Client: On the face of this target that the binder is meant to cover, one arginine stands out: it sits on a loop, positively charged, beside strands lined largely with valine, leucine, alanine and tyrosine. The target is a cupin from an Acidobacteriota bacterium, a member of a family known for its β-barrel fold. Here are the two chains.
Target sequence: MMSRKIVAGSRALIAQVYLKQGALVPLHAHESEQLTYVLQGSLRVVVDGEEAIVRAGEVVHIPSGIAHQAEALADTLELDVFSPVREDWLVDRLDGDG
Starting minibinder: MKKFSFDEDNGDLEKALLLALKFLAKAMKSDDVSDEDLEELVEALIKLVELMASGGPDEDDIRETAEELEEVMEKIEEEEEN

Predicted starting complex, target first:
């Protein structure tokens, strides 16, 4: 359903994420503010109860701590930028100090 | 929630953000771009995000950040051409 490539600096984490059509990112929130840039496909996002369709060529900004969810309406390639770094993505994803 | 589009008339910081994100996405797919240069691009993006969060940077800050971003993107483009 989903795959990721992650690049992390000292102040931000960037992920390229591929979602198959119908993939659901369930409602959640995190301290990091987020920019989500859709490269291909489209997402239905709900941010603080407000729905928007984010298509290829569009970016959505999700403020720190605001609950959001997303559904891939097609096979979707997106770039996510998080600031500050989402430590949970580094630890939970790559368990073991590699 | 704020949504930005390349098809809209955006302010200077929003334009720079959109261009840098598009460029980063392309660079992440390339085998020719080093992780080191990708990290450098990320650092320039962090500076831009910090400016957007500051709530009204002056024209000199905007210009300096845009120039830094352009320099990094040109460096990466040269790597991809070679």

Consultant: That arginine is the target's R11. Charge can answer it, while nonpolar side chains suit much of the sheet nearby. Every structure and every gain, loss or tie discussed here is a computed estimate, not a measurement. The starting minibinder, our first reference, has no placement on the target that the prediction commits to, so its contacts can't yet be read.

Client: Take L18→Y + A25→W + V42→L first. The first two are on the binder's helix 1, the third on helix 2.

Consultant: This variant underperforms in silico, and the reference stays. All three substitutions enlarge or reshape nonpolar positions, but neither version is placed reliably, so contacts can't explain the loss or say which substitution matters.

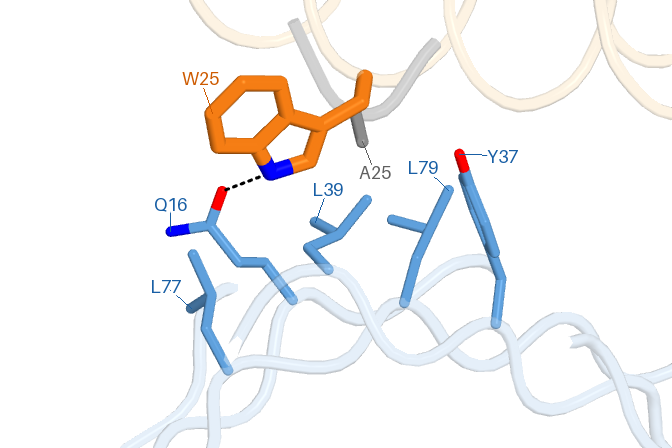
Close-up of A25→W, with the old side chain in gray, the new one in orange and target residues Q16, Y37, L39, L77 and L79 in blue. Each close-up shows one of several predicted models, with close polar atoms joined by dashes; the description keeps to bonds found in a majority of the models.

Client: And L17→F + L24→W on helix 1, with I46→Y + E50→Q on helix 2?

Consultant: Computed binding goes down, so the reference is again unchanged. Three substitutions bring in aromatic rings and the fourth removes a negative charge. With no dependable placement before or after, any cause would be a guess.

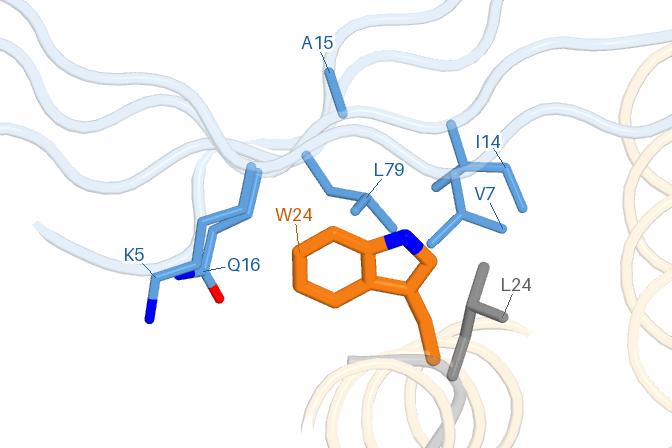
Close-up of L24→W, with the old binder laid onto the new pose, near target residues K5, V7, I14, A15, Q16 and L79.

Client: What about K2→F, in the binder's first strand, plus E43→M on helix 2?

Consultant: The variant comes out ahead in the prediction and becomes the reference. Contacts can now be read: F2 pairs backbone to backbone with the target's H61, and M43 rests against R11. Both substitutions replace charge with nonpolar bulk, which may suit this surface, but their shares can't be separated.

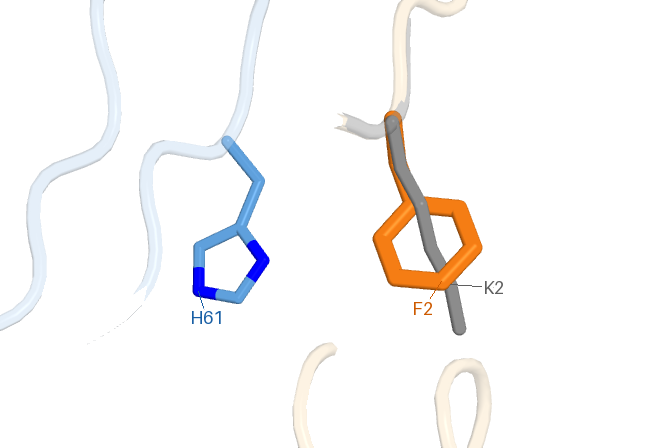
Close-up of K2→F beside the target's H61.

Client: Next is S5→A, in a binder loop, plus V42→N on helix 2.

Consultant: The calculation strongly disfavors it, and the reference stays. There, S5 touches the target's E58, and V42 lies against A12 and I14. The variant loses its reliable placement altogether. A polar asparagine is probably a poor match for the alanine and isoleucine, though S5→A may contribute.

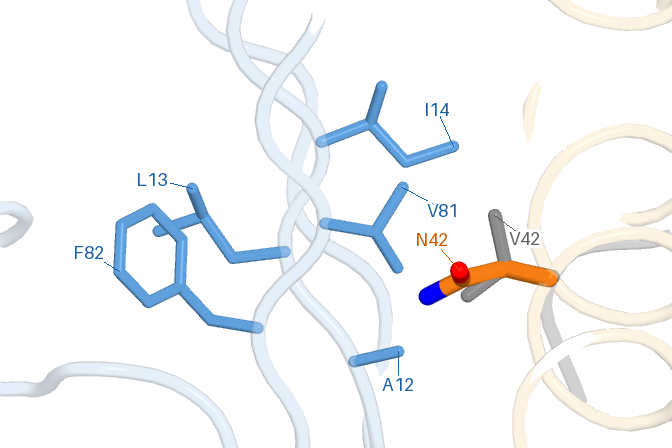
Close-up of V42→N, with target residues A12, L13, I14, V81 and F82.

Client: Then L18→F on helix 1 with E39→Q on helix 2.

Consultant: A predicted loss, so neither substitution is kept. In the reference, L18 sits against the target's Y37 and V59, while E39 forms a salt bridge with R11 and hydrogen-bonds to the backbone of S10 and R11. The variant has no reliable placement. Glutamine is neutral and can't keep the salt bridge, a likely part of the loss, but L18→F changes too.

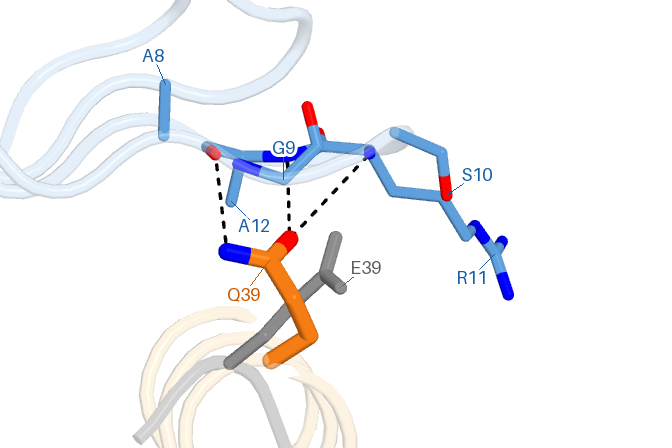
Close-up of E39→Q, with target residues A8, G9, S10, R11 and A12.

Client: Here is a single substitution, F6→D, in the binder loop after the first strand.

Consultant: The variant outperforms the reference in silico and replaces it. F6 only grazes the target's G57; D6 forms a backbone-to-backbone hydrogen bond with it. Elsewhere, F2 now rests on H61 and M28 on V7. A large nonpolar ring gains little beside a glycine, so a polar residue may be more at ease there. With one substitution, the gain belongs to F6→D.

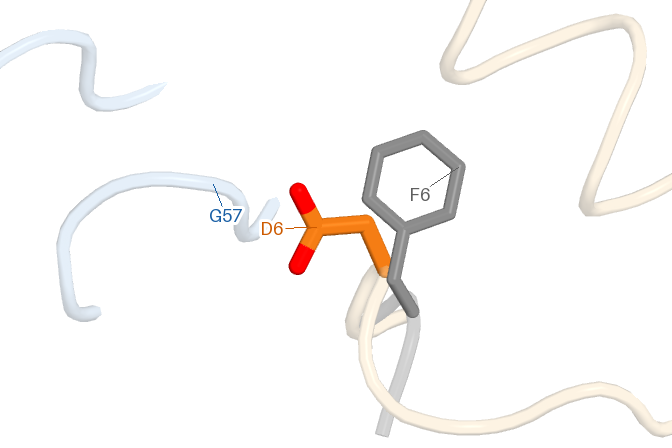
Close-up of F6→D beside the target's G57.

Client: How do L18→A + K29→G fare, both on helix 1?

Consultant: Computed binding is essentially level, and the reference is retained. L18 loses its firm hold on the target's Y37 and V59, since alanine only grazes them. K29 makes just passing contact with K5 and Q16, and glycine keeps only the first. Meanwhile A25 gains a backbone hydrogen bond to Q16 and contact with L79, and M28 reaches Q16. Those gains may offset the smaller side chain at 18.

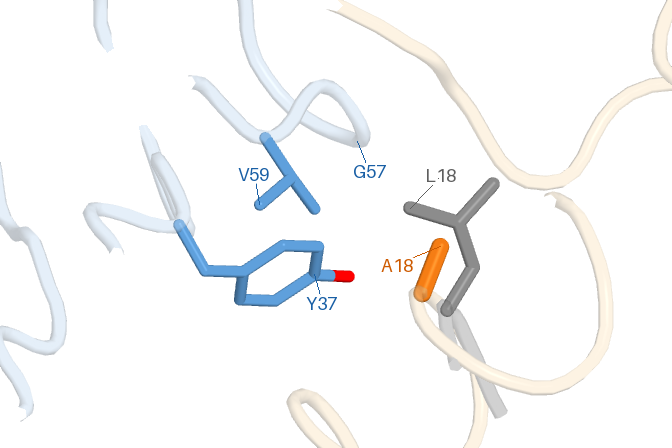
Close-up of L18→A, with target residues Y37, G57 and V59.

Client: And D35→L + I46→L, both on helix 2?

Consultant: This one is favored by the calculation and becomes the reference. D35 touches the target's V7, while L35 settles against A8 and G9. At 46, contact with E33 remains, V81 and S83 are given up, and L35 of the target is gained. Some contacts disappear elsewhere, including K22 with Y37. Trading a charged side chain for a nonpolar one beside alanine and glycine plausibly helps, but the pair isn't separated.

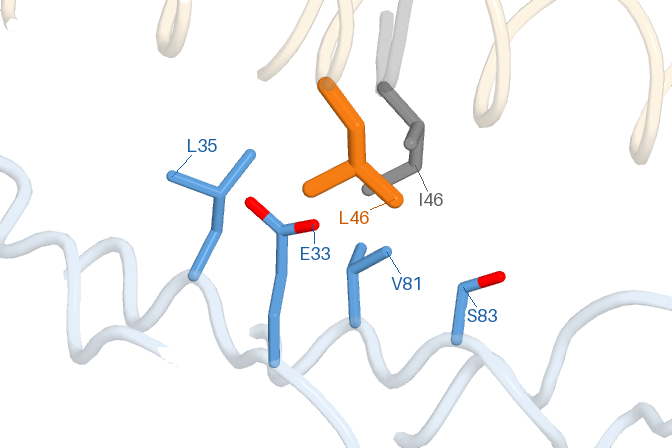
Close-up of I46→L, with target residues E33, L35, V81 and S83.

Client: Now S5→R in the loop, L21→M on helix 1 and E40→D on helix 2, together.

Consultant: Computed binding goes up, and all three are carried forward. R5 still lies against the target's E58, M21 keeps Y37 and V59 and adds L35, and D40 preserves the salt bridge with R11. K22 regains Y37 as L18 loses it. Arginine's positive charge suits E58 better than neutral serine, a reasonable partial explanation for a shared gain.

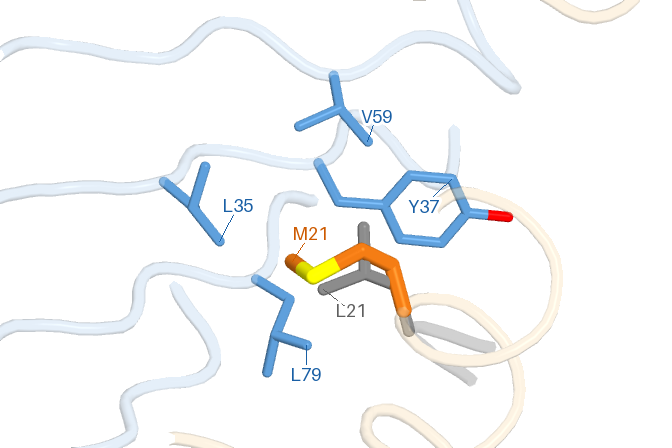
Close-up of L21→M, with target residues L35, Y37, V59 and L79.

Client: Four at once: K3→L + F4→I in the first strand, K29→Q on helix 1, A53→R on helix 2.

Consultant: The variant comes out ahead and is the new reference. K3 has a salt bridge with the target's E58 but also sits near the like charge of R55; L3 instead lies against V54 and V60. I4 keeps F4's contacts with V59, including the backbone pairing. Q29 hydrogen-bonds to K5 and Q16, where K29 only brushed them, and R53 reaches H61. Leucine's nonpolar match to two valines may help, but the credit stays shared.

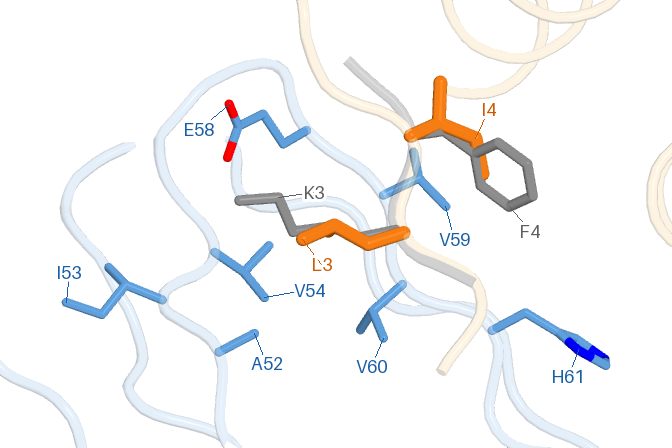
Close-up of K3→L and F4→I, with target residues A52, I53, V54, E58, V59, V60 and H61.

Client: What does K22→A do on its own, on helix 1?

Consultant: Very little: the prediction shows no real change, and the reference keeps K22. Both lysine and alanine touch the target's Y37. L18 gains E58 while M43 loses R11. The lysine's length and charge seem to matter little here.

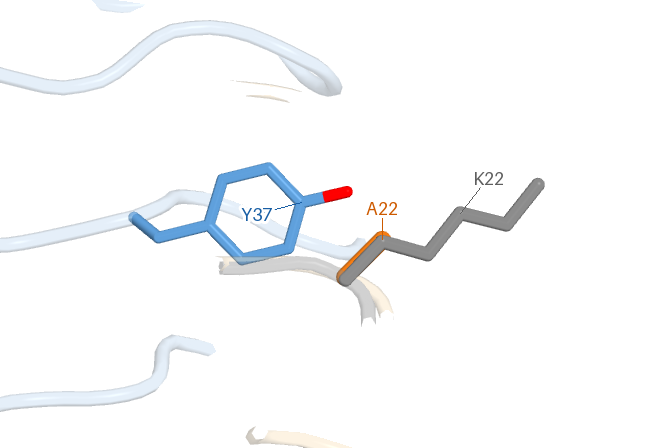
Close-up of K22→A beside the target's Y37.

Client: Consider L3→M in the strand, R5→Y in the loop, and K22→I + A25→D on helix 1.

Consultant: The variant falls behind in the prediction and is set aside. In the reference, R5 has a salt bridge with the target's E58 and a hydrogen bond to the backbone of I53; Y5 has neither. The strand also appears to slip by one residue: M3 and Y5 now pair with H61 and V59, the partners of F2 and I4. I22 still touches Y37, and D25 adds a hydrogen bond to Q16 while keeping L39. Losing the charge match at E58 may hurt, but four substitutions share the result.

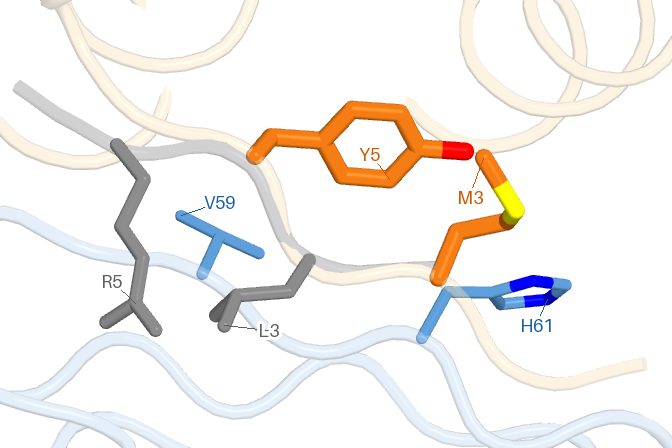
Close-up of R5→Y and L3→M, with the old binder laid onto the new pose, near target residues V59 and H61.

Client: Next, L19→D on helix 1, V42→A on helix 2, and E68→K + E71→A on helix 3.

Consultant: A predicted gain, and the variant becomes the reference. Only position 42 has steady target contact: V42 touches A12, I14 and V81, while A42 keeps just I14. Elsewhere L18 gains E58, M43 gains S83 and L46 gains V81. These contacts don't settle why the variant improves, and three of its substitutions lie away from the target.

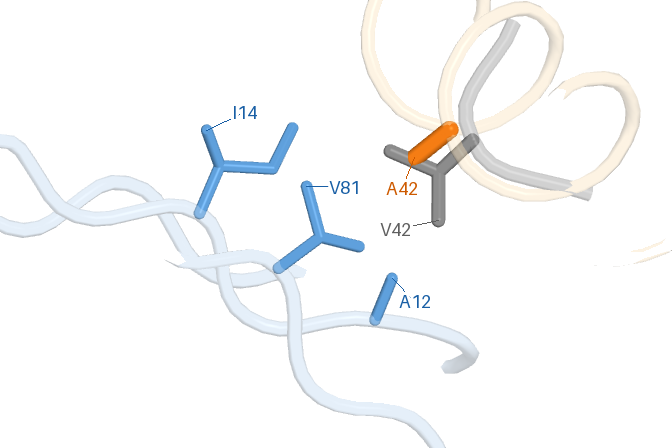
Close-up of V42→A, with target residues A12, I14 and V81.

Client: Try tryptophan twice: M21→W on helix 1 and M43→W on helix 2.

Consultant: Computed binding drops sharply, so both methionines stay. W21 keeps the target's L35, Y37 and V59 and even adds L79 and V81, yet L17 and L18 lose V59, and L18 loses E58. W43 keeps R11 but not S83. The bulk of tryptophan may crowd out neighbors, so more contact at one residue need not mean a better interface.

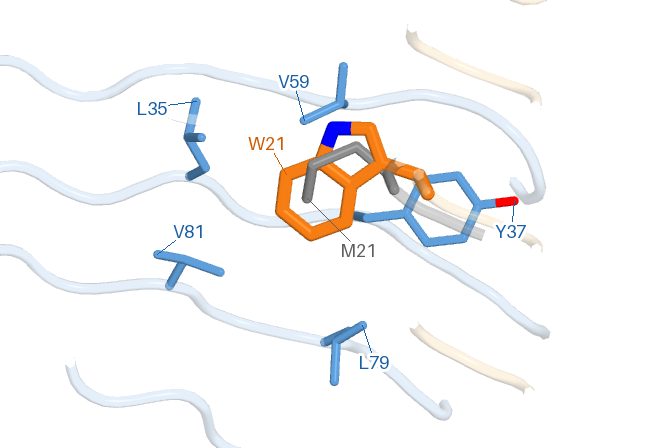
Close-up of M21→W, with target residues L35, Y37, V59, L79 and V81.

Client: And F2→V in the strand with E39→L on helix 2?

Consultant: It underperforms the reference, which is kept. V2 retains the backbone pairing with the target's H61 but loses the side-chain contact. L39 touches G9 and A12 but gives up the salt bridge with R11 and the hydrogen bonds to the backbone of S10, R11 and A12. E36 picks up a salt bridge with R11, evidently not enough. Leucine can't answer the arginine's charge, a likely factor alongside the smaller residue at 2.

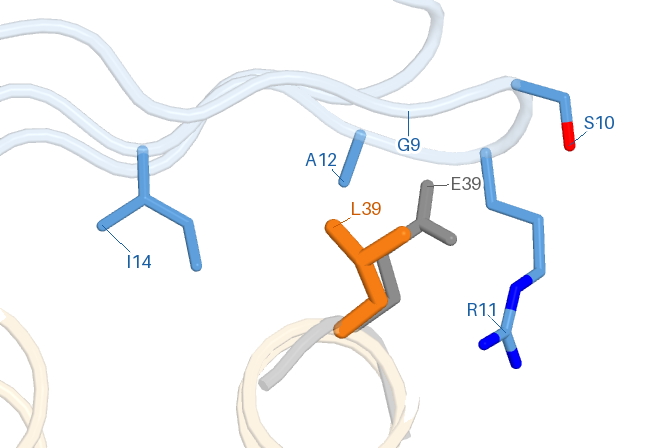
Close-up of E39→L, with target residues G9, S10, R11, A12 and I14.

Client: Last, D6→S in the loop, Q29→I on helix 1, and L38→G + V49→G on helix 2.

Consultant: A large predicted loss; the reference stands. S6 keeps a backbone hydrogen bond to the target's E58 and adds another, but loses contact with G57. I29 can't replace Q29's side-chain hydrogen bonds to K5 and Q16. G38 and G49 leave only grazing contacts, where V49 had held L35 and H61. Glycine also tends to loosen helices, which may add to the damage, though no single substitution can be blamed.

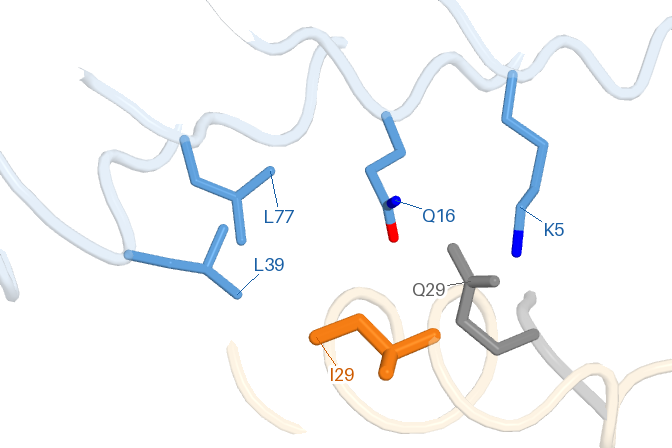
Close-up of Q29→I, with target residues K5, Q16, L39 and L77.

Client: So which sequence finishes ahead?

Consultant: The variant with L19→D + V42→A + E68→K + E71→A, built on the earlier gains. It is predicted to be far better than the starting minibinder, with a confidently modelled interface.
Final minibinder: MFLIRDDEDNGDLEKALLDAMKFLAKAMQSDDVSLEDLEDLAMALLKLVELMRSGGPDEDDIRETAEKLEAVMEKIEEEEEN

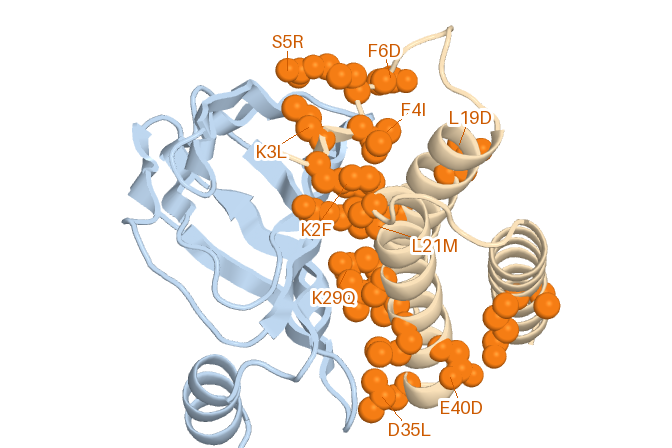
The whole final complex, with the target in pale blue, the binder in pale orange and side chains that differ from the start as orange spheres.

Client: What does this target want from a binder?

Consultant: The predictions favor a negative charge facing the target's R11. E39 is the clearest case, as both neutral replacements come in losing variants, though never alone; D40 supports it. Near E58, they favor arginine at 5. Along the strand, nonpolar residues at 2, 3 and 4 suit H61, V54, V60 and V59, while aspartate at 6 is the one gain isolated to a single substitution.

On the helices, mid-sized nonpolar side chains at 17, 18, 21, 24, 28, 35, 43 and 46 cover the sheet and the nearby loop. Position 42 appears to want something small and nonpolar, and 29 a side chain that can hydrogen-bond to K5 and Q16. Position 22 is tolerant: lysine and alanine come out level.

What to avoid, as far as grouped substitutions allow, is tryptophan at 21, 24, 25 or 43, asparagine at 42, loss of charge at 39, and glycine within helix 2.